User: The target is a MoaD family protein from Halobacteroidaceae.

Target sequence: MKVKLLATLRDITDCKEVCLEASNINQVIDELIAEYGSAMENKLLDDKEVRESLTILVNGRNILYLDGLETELKTKDVVTIFPRVAGG

Starting binder: QSIRELIRLARNLLNAIDEALDDDPEVNFRVLDKFIRAYDRVQERFSEYEEENGEEGIDPEMVEKFMKLMRKITDKMEELYDRAEERRRRRNQ

Modelled complex:
Amino acid sequence: MKVKLLATLRDITDCKEVCLEASNINQVIDELIAEYGSAMENKLLDDKEVRESLTILVNGRNILYLDGLETELKTKDVVTIFPRVAGG
Amino acid sequence: QSIRELIRLARNLLNAIDEALDDDPEVNFRVLDKFIRAYDRVQERFSEYEEENGEEGIDPEMVEKFMKLMRKITDKMEELYDRAEERRRRRNQ
Repeated sequence: MKVKLLATLRDITDCKEVCLEASNINQVIDELIAEYGSAMENKLLDDKEVRESLTILVNGRNILYLDGLETELKTKDVVTIFPRVAGG
Repeated sequence: QSIRELIRLARNLLNAIDEALDDDPEVNFRVLDKFIRAYDRVQERFSEYEEENGEEGIDPEMVEKFMKLMRKITDKMEELYDRAEERRRRRNQ
């Protein structure tokens, strides 16, 4: 599937989107960290947990209204990740 | 018609984002945060619509139209984010 990243995450990946093979959102997070290392981990995780400040969409729907991090993914799905900007 | 209202809300949000992109090319993070919150509210109302109507009460063509608008909104929010980040960089130079 395609994973679209916001500009600050793009500074790590050097591209607007990446292609991954993952069956759920947890695996997307794991694959991004495995590929891009601690810089990506610092952007995605807080104390080993996925940051609550991230907005994660599957085909435009917020995973809060799906199955959260366990939301299942298909090859044609598009995942979008961007930080929710609150206070800074 | 609650799906028609959701489509109207999504269209209004898309138009507001387009207006911000046209009228204020140096969008800041406060403007972006307001649009993200509005987007989340529309998503919440859509989930409530789905729960209240079930499969038999959902018109798949109207839902597809709504989802297309929501995807366009995410594309526009990405552009707003890029502009807000560019403004921050310029201030730091």

Advisor: All structures and binding effects described here are computed predictions, not measurements.

User: The starting binder has no reliable placement on the target, so its contacts are unknown. What do I36L and R37Q, in its helix 2, do?

Advisor: Predicted affinity is about the same. This design also fails to settle into a definite position, and the start remains the template.

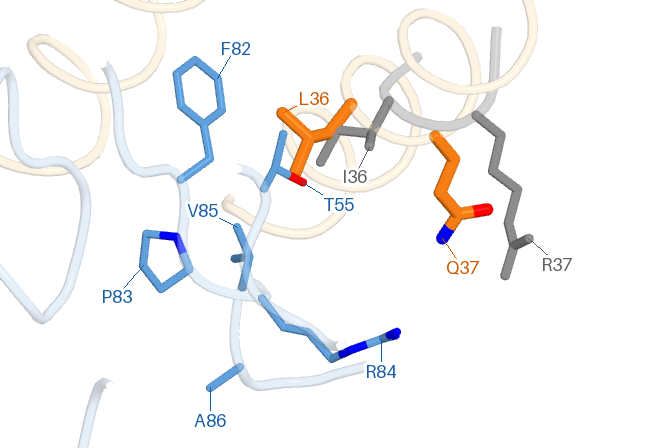
I36L and R37Q with target T55, F82 and R84; old side chains are gray, new ones orange and target residues blue. Dashes in these pictures mark polar contacts in a single prediction; some don't hold up in repeat predictions, and the text doesn't count them.

User: What about I36L with Y81N, in helix 3?

Advisor: The modelled interface improves, making this the template. The binder now docks, with L36 against target T55 and F82, while N81 touches target L6 and hydrogen-bonds to the backbone of A7. A small amide may fit that loop better than a bulky ring, though neither change is tested alone.

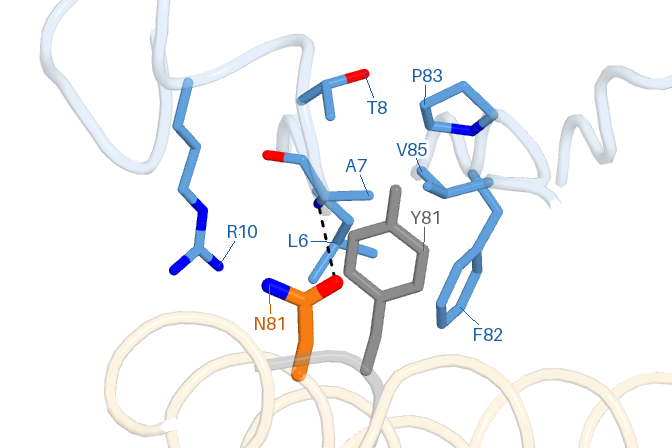
Y81N with target L6, A7 and T8.

User: Next come D40L and M70L. D40 grazes target T55, N62 and Y65; M70 makes no lasting contact.

Advisor: A predicted gain, and both carry forward. L40 packs against target T55 and N62, while L70 stays clear. Leucine probably covers this patch without the cost of stripping water from a charge. That comes despite binder D33 losing its salt bridge to target R84, and binder R71 leaving target N59.

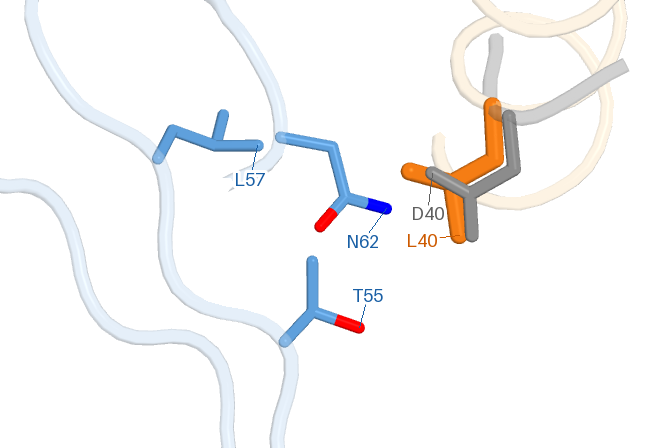
D40L with target T55, L57 and N62.

User: And E44T with E78G? E44 rests on target Y65, and E78 packs and forms a salt bridge with target K4.

Advisor: Predicted affinity is lower, so the template stays. T44 hydrogen-bonds to target Y65, but G78 only brushes target L6 and R10, and binder L40 leaves target T55. Glycine removes the charge pair and may also weaken the helix.

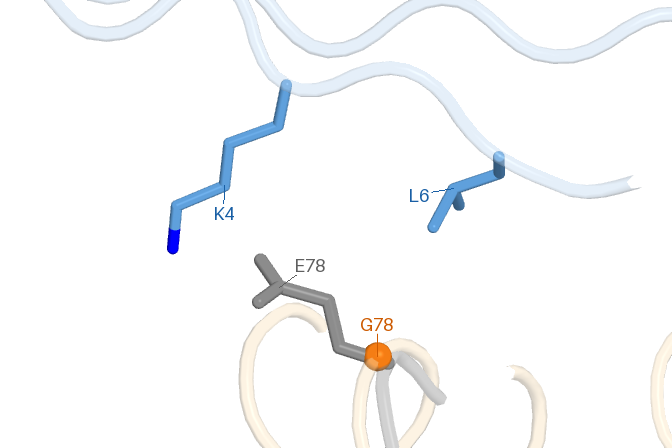
E78G with target K4 and L6.

User: R37 sits near the like-charged target R84, and F46 leans on target R61. How do R37S and F46Q fare?

Advisor: They bring a large predicted loss and are dropped. No dependable docking remains. Losing the phenylalanine's packing could outweigh any relief of repulsion, but the two effects cannot be separated.

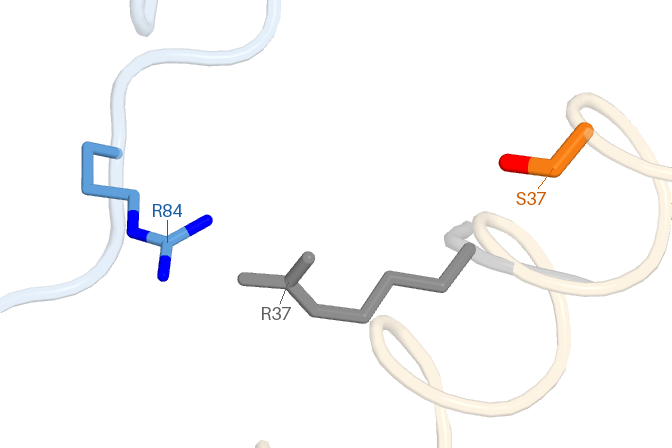
R37S with target R84, the variant overlaid on the earlier design's pose.

User: Suppose R37W is paired with Y39F, where Y39 hydrogen-bonds to the backbone of target G60?

Advisor: The modelled interface deteriorates sharply, and the template stands. The binder's placement becomes uncertain. Phenylalanine lacks the hydroxyl for that bond, and tryptophan's bulk may add to the trouble.

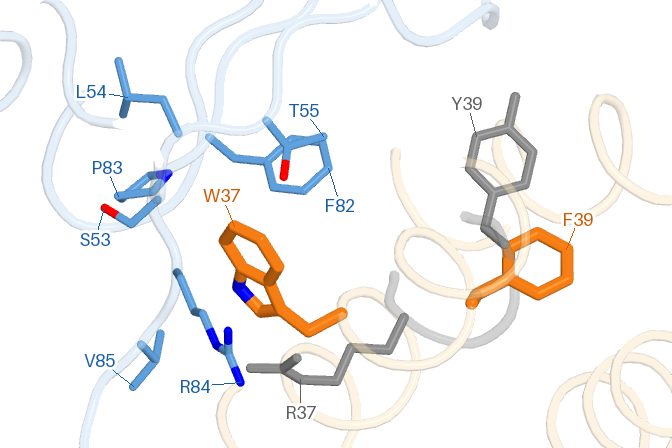
R37W and Y39F with target T55, F82 and R84.

User: What of D82Q and R88K? D82 forms salt bridges with target R10 and K16, and R88 with target D11.

Advisor: This is a predicted loss, so neither is kept. Q82 retains a hydrogen bond to target R10, and K88 scarcely reaches target T8 and D11. Removing the acid from between two positive side chains is a plausible cause.

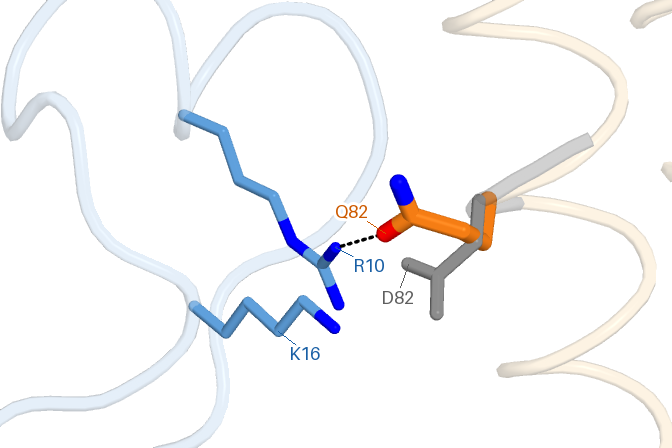
D82Q with target R10 and K16.

User: How about R11Q and F29Y? Binder R11, in helix 1, has no regular contact; F29 lies against target A7 and V85.

Advisor: Predicted affinity is higher, giving a new template. Y29 packs on target A7 and T8, Q11 remains uninvolved, and binder R37 no longer sits close to target R84. A more polar ring may suit the threonine, and reduced repulsion could help too.

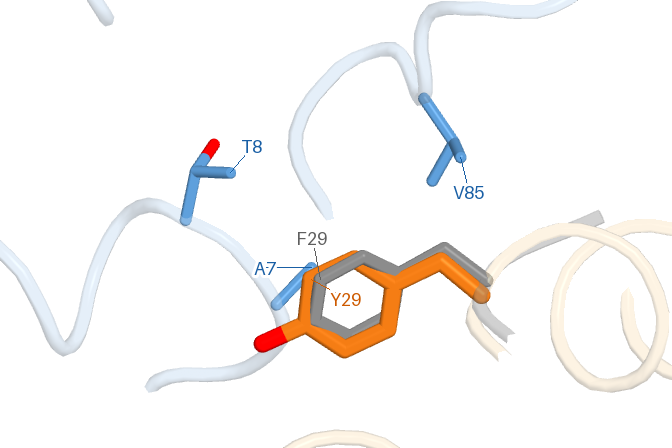
F29Y with target A7, T8 and V85.

User: Binder L6 and L80 both lack steady target contacts. What happens with L6I and L80F?

Advisor: The modelled interface improves, and both join the template. Neither new residue engages the target, though binder E85 now packs against target R10. Any effect is presumably indirect, perhaps through how the helices fit together.

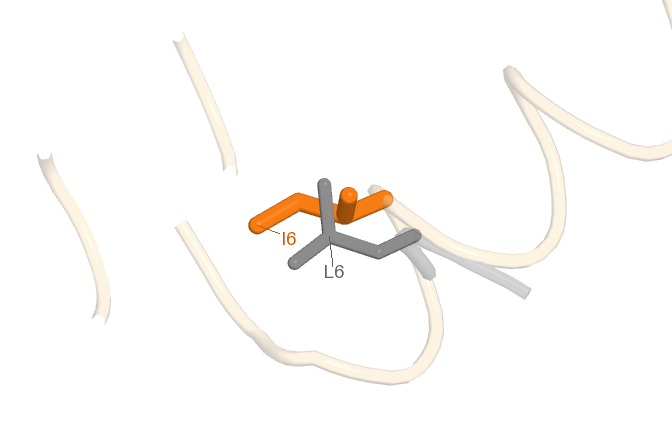
L6I, with no target residue near enough to draw.

User: Now E26V, D33G and M67Y. Loop residue E26 has no stable contact, D33 touches target V85, and M67 rests on target R61.

Advisor: Together they yield a predicted gain and are adopted. Y67 both packs on and hydrogen-bonds to target R61, which binder F46 and E50 release. G33 hardly touches target V85, and V26 stays away. Tyrosine may suit arginine's flat, polar end, and removing an acid beside valine may also help.

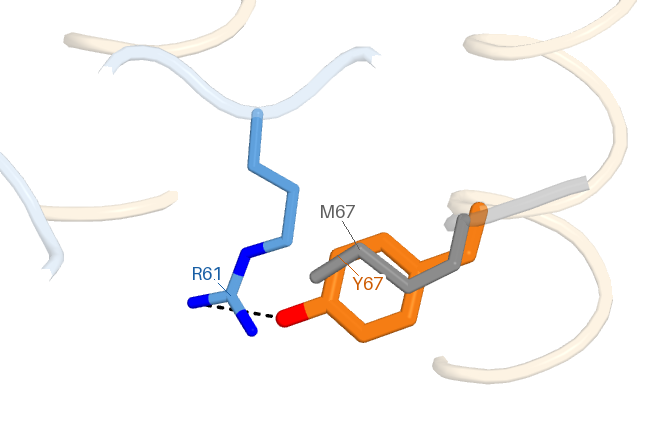
M67Y with target R61.

User: What do R30M and E78N do? R30 packs on target G87; E78 pairs with target K4 but also lies near the acidic target E17.

Advisor: Predicted affinity is much lower, and the template is unchanged. M30 only skims target A86 and G87. N78 contacts target L6 instead of K4, while binder N81 gains contact with target R10. As with glycine here, the missing salt bridge is a likely contributor.

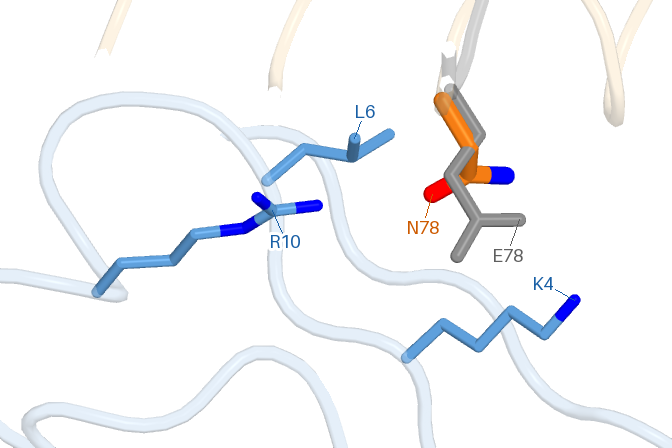
E78N with target K4, L6 and R10.

User: Consider Y29D, L36V and Q43M. Y29 covers target A7 and T8, and L36 target T55 and F82. Q43 hydrogen-bonds to the target backbone at G60 and N62 and touches R61 and Y65.

Advisor: The predicted loss is large, so all are discarded. The binder has no convincing placement. Aspartate gives up the ring, valine has less reach, and methionine cannot replace the amide's hydrogen bonds; any could be responsible.

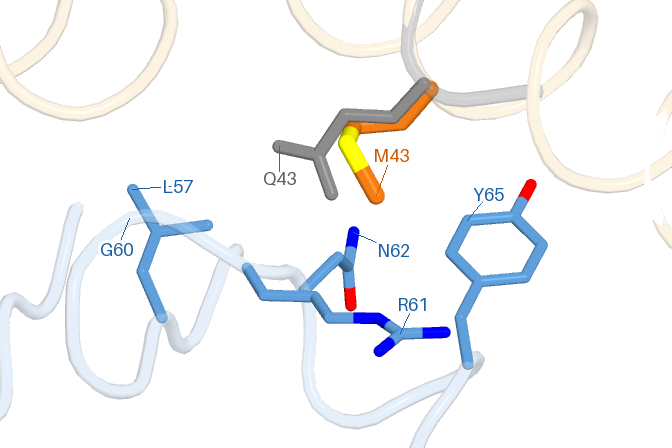
Q43M with target G60, R61, N62 and Y65.

User: And E56G with R88A? E56 is in a loop without steady contacts, while R88 pairs with target D11.

Advisor: The modelled interface deteriorates, leaving the template as it is. Neither new residue engages the target. Binder L32 picks up target F82, but binder Y29 loses target T8. That shift, the lost salt bridge or a looser loop might contribute; the contacts don't settle it.

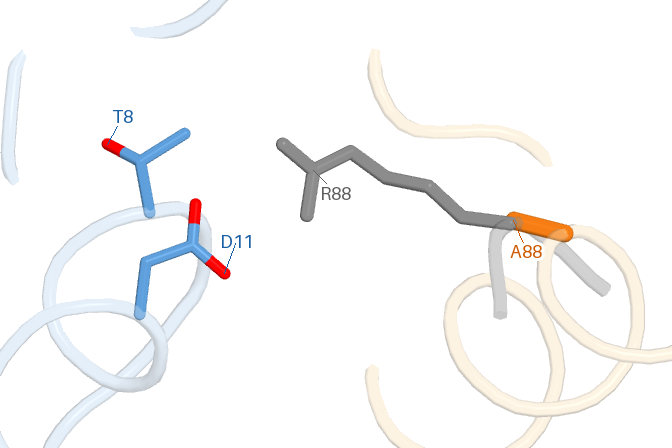
R88A with target T8 and D11.

User: R37 now touches target G88, and Y67 holds target R61. What about R37S with Y67L?

Advisor: Predicted affinity falls, and the changes are set aside. S37 loses contact and L67 barely meets target R61. Binder F46 and E50 return to that arginine, apparently without making up for the losses.

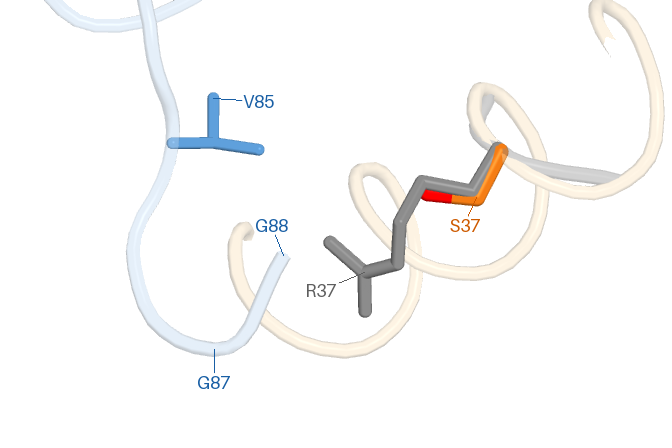
R37S with target V85, G87 and G88.

User: How do N81F and D82R fare? N81 contacts target L6 and the A7 backbone, and D82 pairs with target R10 and K16.

Advisor: They give a large predicted loss, so the template holds. Reliable docking disappears. Phenylalanine likely crowds the loop, as the original tyrosine may have, and cannot make asparagine's hydrogen bond. Arginine would face two positive charges.

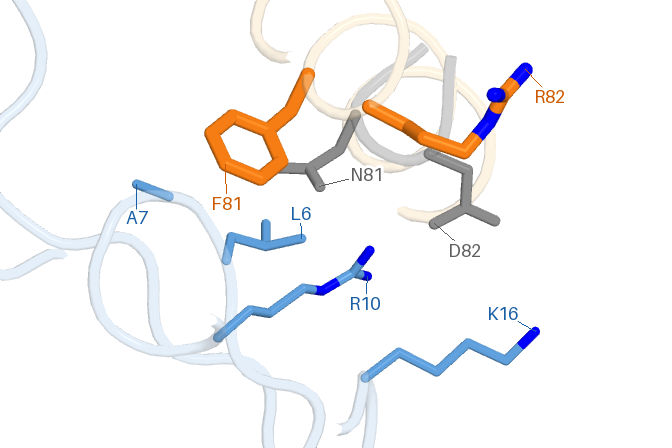
N81F and D82R with target L6, A7, R10 and K16.

User: What of E50K and T74L? E50 has no persistent contact, and T74 just reaches target L57 and G60.

Advisor: Predicted affinity rises, and this becomes the template. L74 packs against target L57 and F82, probably filling a hydrophobic patch that threonine leaves open; K50 stays clear. Binder Y67 loses its hydrogen bond to target R61, binder M77 leaves target F82, and binder E78 is no longer close to target E17.

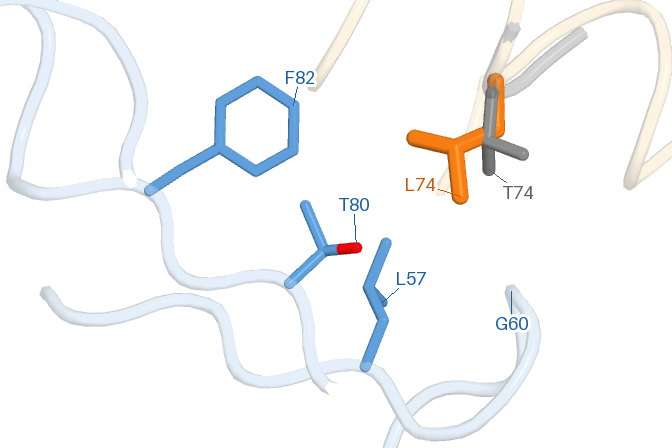
T74L with target L57, G60, T80 and F82.

User: Next are R37Y and E78K. R37 grazes target V85 and G87, and E78 still pairs with target K4.

Advisor: The modelled interface deteriorates greatly, and neither is retained. K78 touches target K4, but attraction has turned to repulsion, the probable main cause. Y37 has no steady contact, and binder Q43 leaves target Y65.

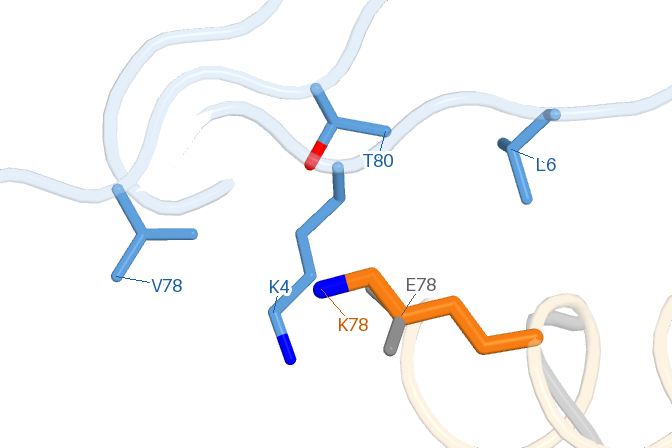
E78K with target K4, L6 and T80.

User: And S47A with R88I? S47 rests on target Y65, and R88 forms its salt bridge with target D11.

Advisor: Predicted affinity is essentially unchanged, so the template stays. A47 still packs on target Y65, I88 makes no lasting contact, and binder Y67 regains its hydrogen bond to target R61. The salt bridge therefore seems dispensable, or its loss is offset here.

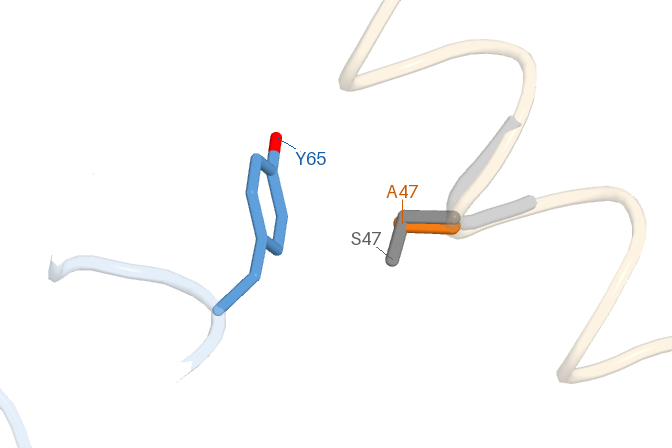
S47A with target Y65.

User: Which design is best overall, and what does this target want?

Advisor: The template completed by E50K and T74L is best, with a confidently modelled interface and far higher predicted affinity than the start.

Its sequence: QSIREIIRLAQNLLNAIDEALDDDPVVNYRVLGKFLRAYLRVQERFSEYKEENGEEGIDPEMVEKFYKLLRKILDKMEEFNDRAEERRRRRNQ

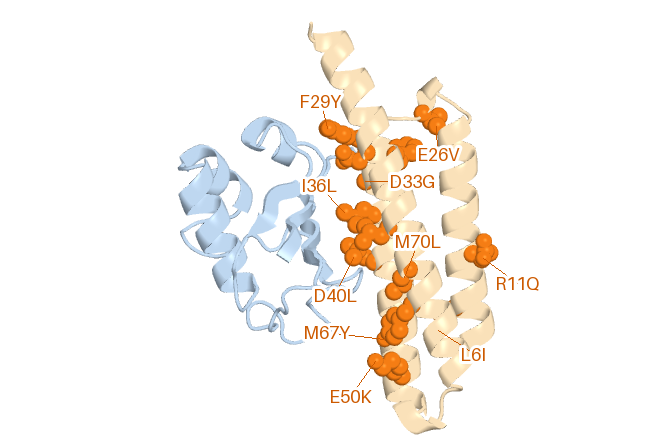
The final complex, with the target pale blue, the binder pale orange and side chains differing from the start as orange spheres.

Binder helices 2 and 3 carry the interface. The predictions favor leucines at 32, 36, 40 and 74 over the target's strand residues T55, L57 and F82. Around them, they favor binder Y39, Q43 and N81 for hydrogen bonds to the target backbone, Y29 against target A7 and T8, and Y67 against target R61.

They also favor acids facing the target's positive charges: binder E78 at target K4, and binder D82 and E85 at target R10. Binder R88 and R89 pair with target D11 and D14, though R88 appears replaceable.

Since changes come in groups, individual roles remain inferences. The predictions argue against neutral or positive residues at binder 78 and 82, a bulky ring at 81, and side chains at 39 and 43 that give up the backbone hydrogen bonds.